Fitting a minibinder to the protein component of ribonuclease P

The surface covered by this binder is a stretch of beta sheet, bordered by loops and parts of helices. It belongs to the ribonuclease P protein component from Actinomycetota, part of the enzyme that trims transfer RNA precursors.

The target sequence is: MAAPGEPEGEGRKRGRLSRSGDFDRAYRDGRSHANRHVVLYAFPRAPDDAGDEVRLGVSVGRKVGGAVERNKVKRAMREAFWGLSERLPSGHDFVLVGRSGVAELVDREGTPGLKDSIATLLDEASAA

The starting design, a minibinder of 65 residues, is: HMTREEIFAELMRVYEEYRERFERQGAILAVDADEDFYFIFYDGPPDPELVADFIRRFEGLVALL

Structure prediction before any mutation:
């Protein structure tokens, strides 16, 4: 289940970054915002590209833990991100990178705590 | 022939090797892969030759899936 959460409204779609041409676009013209738990990158797509879909890639490193812990954290990150879907600009790709403190945050505060952390970064991205 | 699990383990090993090399250039390399998808993201920018080398090795492994 790649994109759990509430159904999209009539125009906004959820997606995951794919292995085809998405790589070439994911690094261009993006902006990054970080706190001690996560880094959020946002990449607008060209106006003529594929409509209004929002796509997400999630990455955590070995510092988070073993495979089970990394999968737990990635799932929490996806849930938290998509819980903010009404605030996401359409037609954007996002990359969310977990930093070493993210596993502790998930253990301590669960998805709600992670959602607050990501929301702070979305506020910063909007103000910039 | 490598199993899927072995391929994913090797993908992570290659990622960890290159992540450190990217970081030494002040750059970020972020990847993930599972049964249904993968992505590669980098920023910084890193040396284009390092990027090309990583992509060749990573995608070579993905092609075995």
């Amino acid at each position: 289940m790649a994109a759990p959460g509430e159904p999209e409204g009539e125009g906004r779609k959820r997606g995951r970054l794919s292995r085809s041409g998405d790589f070439d676009r994911a690094y261009r013209d993006g902006r990054s915002h970080a706190n001690r738990h996560v880094v959020l990158y946002a990449f607008p797509r060209a106006p003529d590209d594929a409509g209004d879909e929002v796509r997400l890639g999630v990455s955590v490193g070995r510092k988070v833990g073993g495979a089970v812990e990394r999968n737990k954290v990635k799932r929490a990150m996806r849930e938290a991100f998509w819980g903010l879907s009404e605030r996401l600009p359409s037609g954007h790709d996002f990359v969310l990178v977990g930093r070493s403190g993210v596993a502790e945050l998930v253990d301590r505060e669960g998805t709600p705590g992670l959602k607050d952390s990501i929301a702070t970064l979305l506020d910063e991205a909007s103000a910039a | 022939h490598m199993t899927r699990e072995e391929i994913f383990a090797e993908l992570m090993r290659v990622y960890e090797e290159y992540r450190e090399r990217f970081e030494r250039q002040g750059a970020i390399l972020a990847v993930d892969a599972d049964e249904d998808f993968y992505f590669i993201f980098y920023d910084g920018p890193p040396d284009p030759e390092l990027v090309a080398d990583f992509i060749r090795r990573f995608e070579g492994l993905v092609a075995l899936l």

All structures and binding effects here are computed estimates that only experiments could confirm. Each mutant is compared with the reference, the best design up to that point. The first reference is the starting design, which has no reliably predicted position on the target.

The first mutant changes tyrosine 42 to histidine, in the binder's second strand. In summary, the prediction is a setback. Histidine offers a smaller, more polar ring, but neither version can be placed on the target with confidence, so no contacts explain the difference.

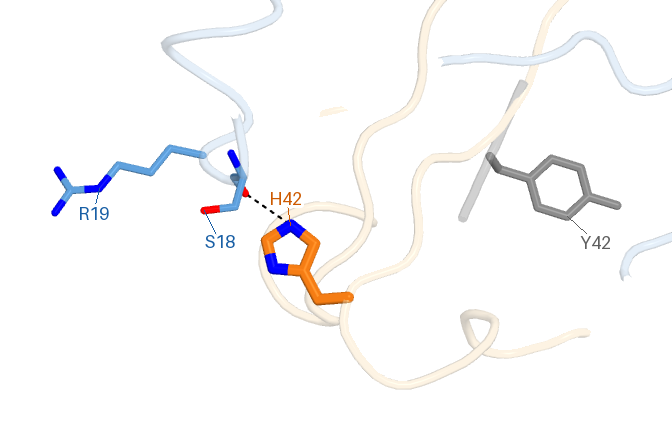
Tyrosine 42 to histidine in an overlay, with the old side chain gray, the new one orange, and target residues Ser18 and Arg19 blue. Only one of the repeated predictions is pictured each time, with dashes for its possible hydrogen bonds; the discussion ignores those that don't recur across predictions.

On the same strand, the next mutation is tyrosine 38 to glycine. This form of the binder is predicted to grip the target less tightly. Glycine removes the side chain and loosens the backbone, which often weakens a strand, although that remains a guess without a dependable model of either complex.

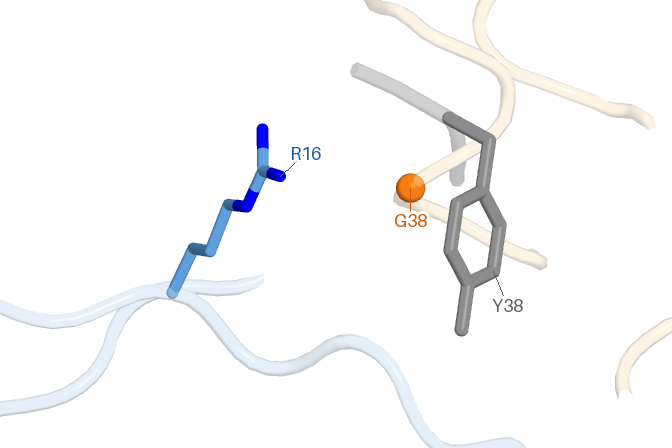
Tyrosine 38 to glycine in an overlay, with the target's Arg16.

Taken alone, changing phenylalanine 39 to serine, one position along, may well give weaker predicted binding than the reference. A large hydrophobic ring gives way to a small polar group. Both placements are again too uncertain to interpret, and the starting design stays.

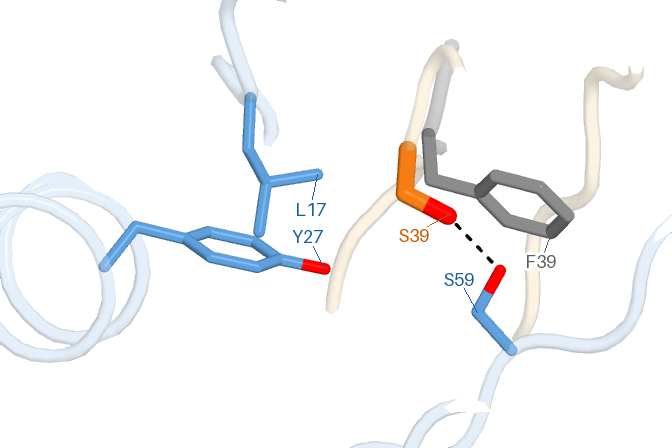
Phenylalanine 39 to serine in an overlay, with the target's Leu17, Tyr27 and Ser59.

For phenylalanine 37 to glycine, also in the second strand, the computed verdict is an improvement. The binder now takes up a well-defined position, with Gly37 just brushing the target's Arg16. Since glycine contributes so little contact itself, a reasonable inference is that the bulky ring obstructs docking. This mutant becomes the reference.

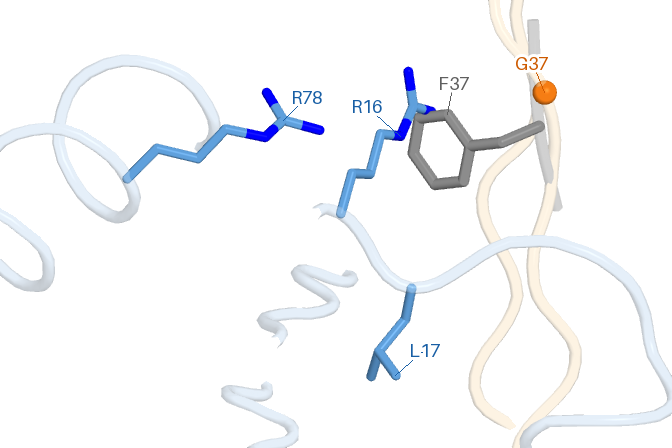
Phenylalanine 37 to glycine, with the target's Arg16, Leu17 and Arg78.

Further along that strand comes phenylalanine 41 to tryptophan. The tryptophan form is expected to hold the target less tightly. In the reference, Phe41 nestles among the target's Phe23, Tyr27, Tyr41, Phe43 and Val95, a largely aromatic patch. With tryptophan the placement becomes uncertain, suggesting that the double ring is too large for the space. Phe41 stays.

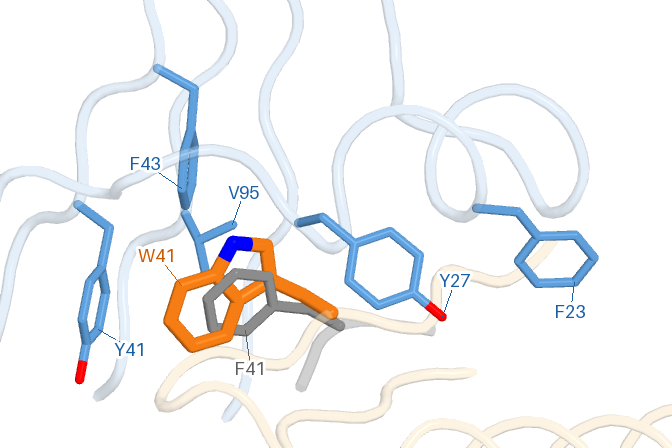
Phenylalanine 41 to tryptophan, with the target's Phe23, Tyr27, Tyr41, Phe43 and Val95.

Tyrosine 42 to histidine now returns, on the Gly37 background. By itself, it may well leave predicted binding about as tight as the reference's. Tyr42 rests against the target's Asp24, whereas His42 lies against the target's Arg25 and hydrogen bonds to it. The binder shifts, and its Ile40 loses contact with the target's Ser20. Gains and losses seem to cancel, and the mutation is not kept.

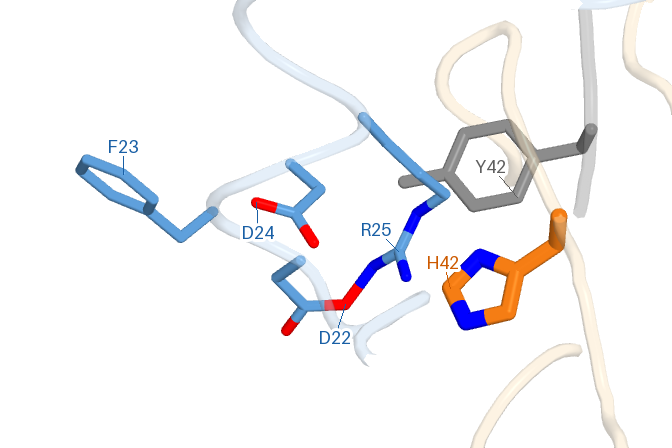
Tyrosine 42 to histidine, with the target's Asp22, Phe23, Asp24 and Arg25.

In the binder's first helix, the next mutation is glutamate 16 to aspartate. The predicted result is an improvement. Glu16 lies against the target's Arg62 and forms a salt bridge with it, while the shorter Asp16 still touches Arg62 but pairs its charge with the target's Arg70. Elsewhere, binder Tyr15 gains a hydrogen bond to target Ser59, and binder Ile40 loses its contact with target Ser20. The shorter acid may seat the helix better against these basic residues. Asp16 joins Gly37 in the reference.

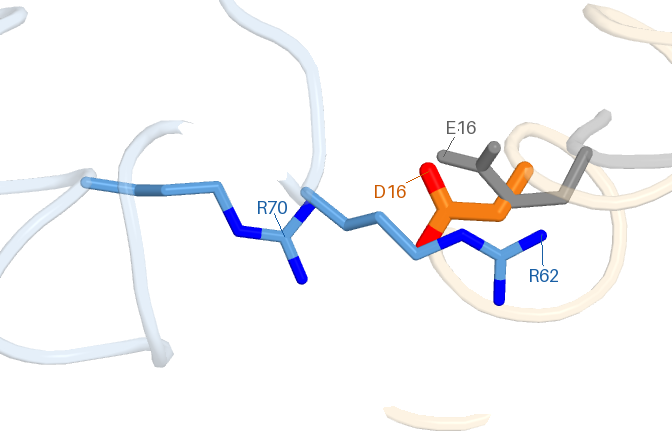
Glutamate 16 to aspartate, with the target's Arg62 and Arg70.

Changing alanine 30 to asparagine, in the first strand, gives a binder predicted to grip the target far less tightly. Ala30 makes only glancing contact with the target's Ser59, Val95 and Val97, and the mutant has no reliable docking position. A larger, polar amide probably finds too little room beside the two valines. Light contact need not mean spare space, and Ala30 stays.

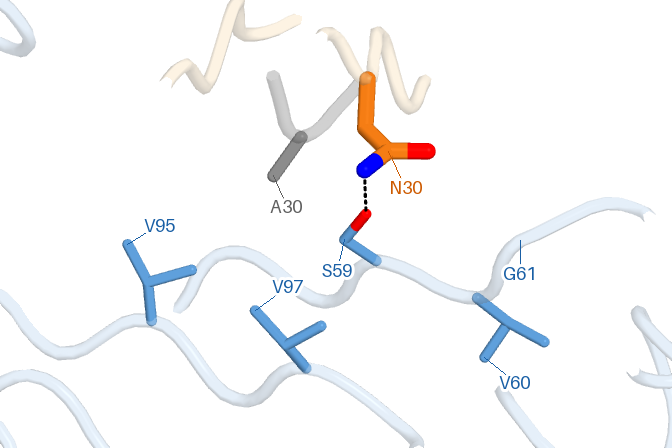
Alanine 30 to asparagine, with the target's Ser59, Val60, Gly61, Val95 and Val97.

On its own, isoleucine 28 to arginine, in the same strand, may well make binding far weaker, according to the prediction. Ile28 sits against the target's Tyr41, a natural partner for a compact hydrophobic side chain. With arginine, the binder can no longer be placed confidently. The long, charged replacement may spoil that fit, and it is set aside.

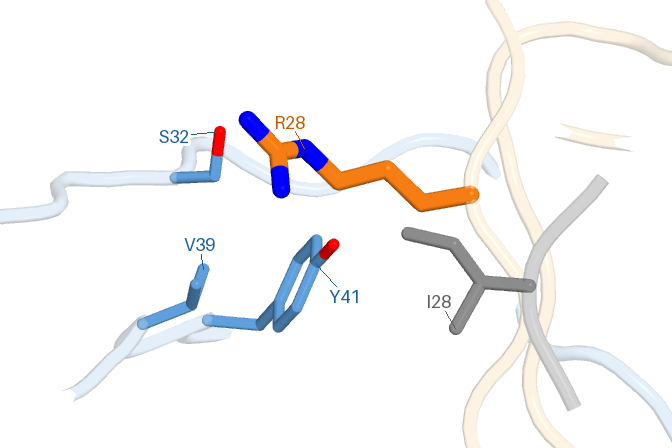
Isoleucine 28 to arginine, with the target's Ser32, Val39 and Tyr41.

Back in the second strand, tyrosine 42 to asparagine amounts to a predicted setback. In this reference Tyr42 only grazes the target's Asp24, and Asn42 makes similarly faint contact with the target's Phe23 and Ala26, so the contacts explain little. Given that histidine is about neutral in a docked binder, a ring may be useful here. Tyr42 remains.

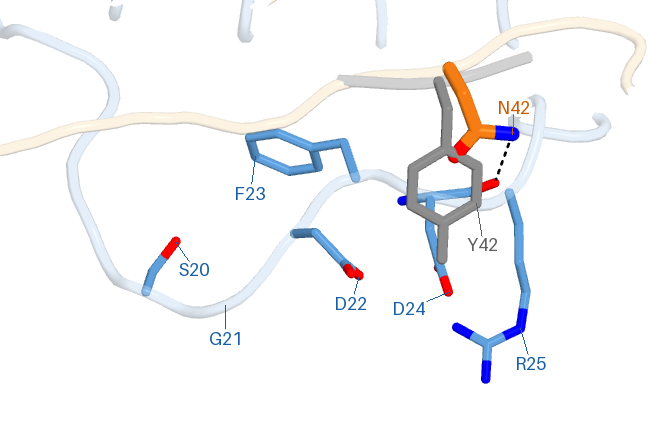
Tyrosine 42 to asparagine, with the target's residues Ser20 through Arg25.

The next mutant changes valine 31 to alanine, in the first strand. The alanine form is predicted to grip the target far more tightly. Both residues hydrogen bond through their backbone to the target's Ser59, so the differences appear elsewhere: binder Met12 now packs against target Ala67 and Arg70, and binder Tyr42 settles onto target Asp24. Trimming the side chain plausibly lets the surrounding parts of the binder sit closer. Ala31 is carried forward with Gly37 and Asp16.

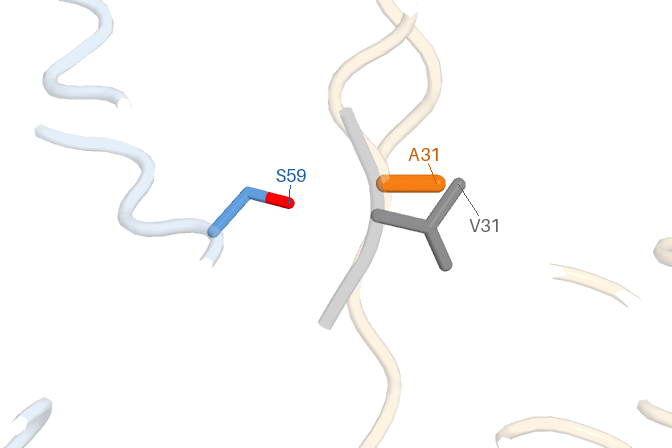
Valine 31 to alanine, with the target's Ser59.

Taken alone, isoleucine 40 to glutamine, in the second strand, may well leave computed binding far weaker than the reference's. Ile40 is back against the target's Ser20 in this reference, while the mutant has no dependable placement. That one contact hardly explains so large an effect, though isoleucine's hydrophobic bulk and preference for strands may both matter. The reference is unchanged.

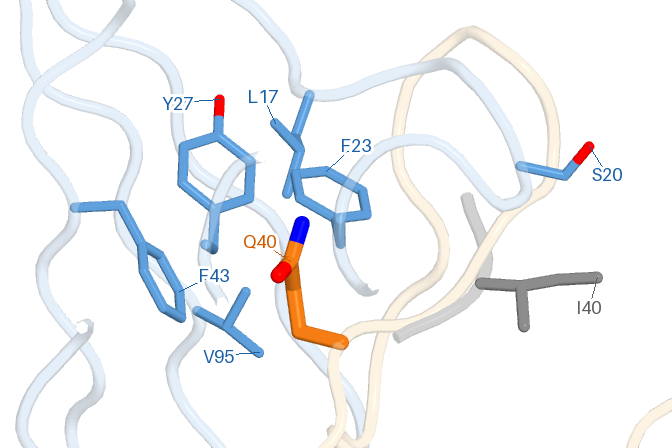
Isoleucine 40 to glutamine in an overlay, with target residues including Leu17, Ser20 and Phe23.

Phenylalanine 39 to serine comes up again, now on the current reference. The prediction, in short, is a large setback. Phe39 lies across the target's Leu17, Gly57 and Val58, and with serine the docking becomes uncertain. Because glycine has no side chain, the target's Gly57 probably leaves a shallow hollow that a ring can cover and serine cannot. Phe39 is retained.

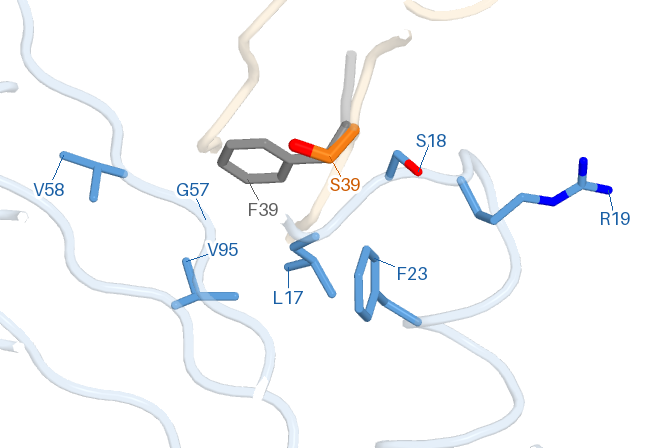
Phenylalanine 39 to serine in an overlay, with target residues including Leu17, Gly57 and Val58.

At the same position, phenylalanine 39 to arginine produces a form expected to hold the target far less tightly. The ring's contacts with the target's Leu17, Gly57 and Val58 again give way to an uncertain placement. As both a small polar residue and a long charged one fare badly, this spot appears to need hydrophobic character as well as size. The reference stands.

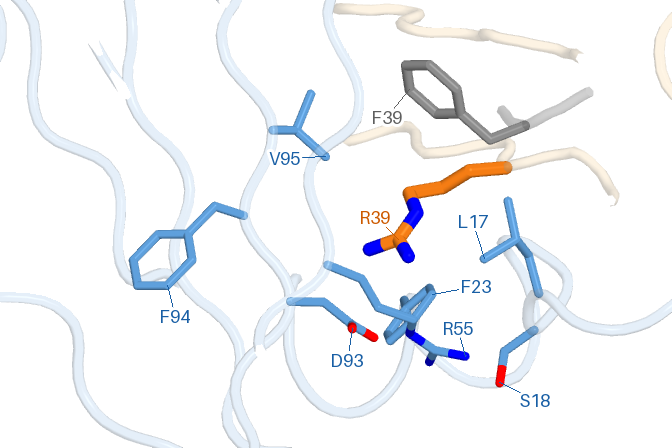
Phenylalanine 39 to arginine, with target residues including Leu17, Phe23, Arg55 and Val95.

Considered by itself, aspartate 32 to leucine, in the first strand, may well weaken predicted binding greatly. Asp32 rests against the target's Lys74 and forms salt bridges with both Lys74 and Arg78. Leucine has a similar branched shape but no charge, and the mutant finds no convincing position. The charge pairing is the likely loss, and Asp32 stays.

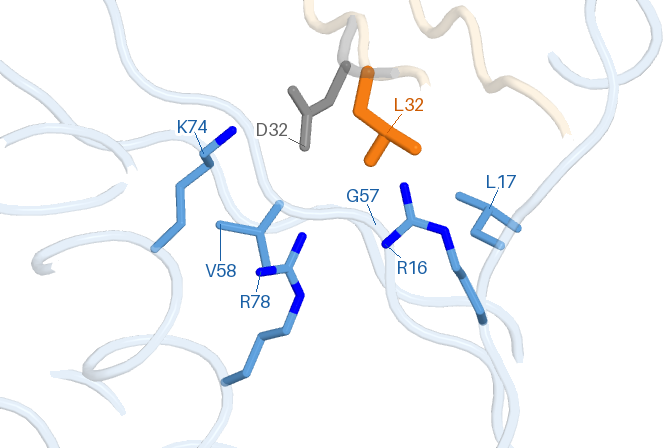
Aspartate 32 to leucine in an overlay, with target residues including Lys74 and Arg78.

For methionine 12 to glutamate, in the first helix, the computed verdict is a setback. Met12 packs against the target's Ala67 and Arg70, whereas Glu12 scarcely reaches either. An acid near an arginine might look attractive, but no salt bridge appears, and methionine's flexible, nonpolar chain seems to suit the spot better. Met12 is kept.

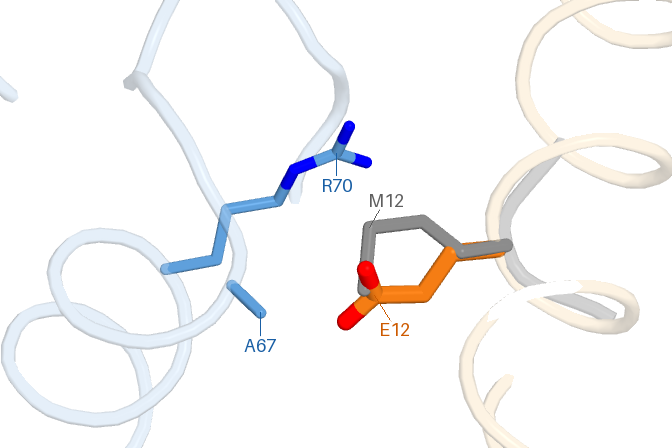
Methionine 12 to glutamate, with the target's Ala67 and Arg70.

The best design of the series combines phenylalanine 37 to glycine, glutamate 16 to aspartate and valine 31 to alanine. It is predicted to bind far better than the starting design, with a confidently modelled interface.

Its sequence is: HMTREEIFAELMRVYDEYRERFERQGAILAADADEDGYFIFYDGPPDPELVADFIRRFEGLVALL

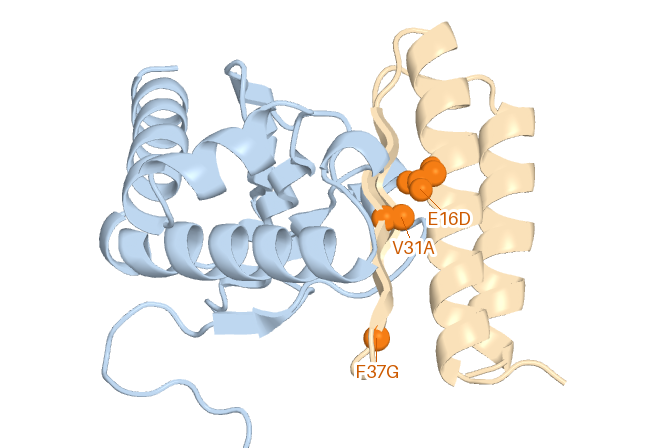
The whole final complex, with the target pale blue, the binder pale orange, and the side chains that differ from the start as orange spheres.

For this target, the predictions favor a hydrophobic center carried on the binder's strands. Phe39 covers the target's Leu17, Gly57 and Val58, while Phe41 fits among the target's Phe23, Tyr41, Phe43 and Val95. Isoleucines at binder positions 28 and 40 support them, against the target's Tyr41 and Ser20 respectively. On the first helix, nonpolar Met12 is preferred against the target's Ala67 and Arg70.

Around that center, the predictions favor acids that reach the target's basic residues, notably binder Asp32 for Lys74 and Arg78, and binder Asp16 for Arg70. The final model also pairs binder Glu20 with target Arg62 and binder Asp34 with target Arg16, though no mutant tests these. Hydrogen bonds complete the interface, including those from binder Tyr15 and the Ala31 backbone to target Ser59, from binder Tyr42 to target Asp24, and between the backbones of binder Tyr38 and target Arg19.

Small residues are favored at binder positions 30, 31 and 37, where extra bulk seems to hinder the fit. The other things to avoid, by these predictions, are polar or charged replacements at 12, 28, 39 and 40, a larger ring at 41, asparagine at 42, and loss of the negative charge at 32.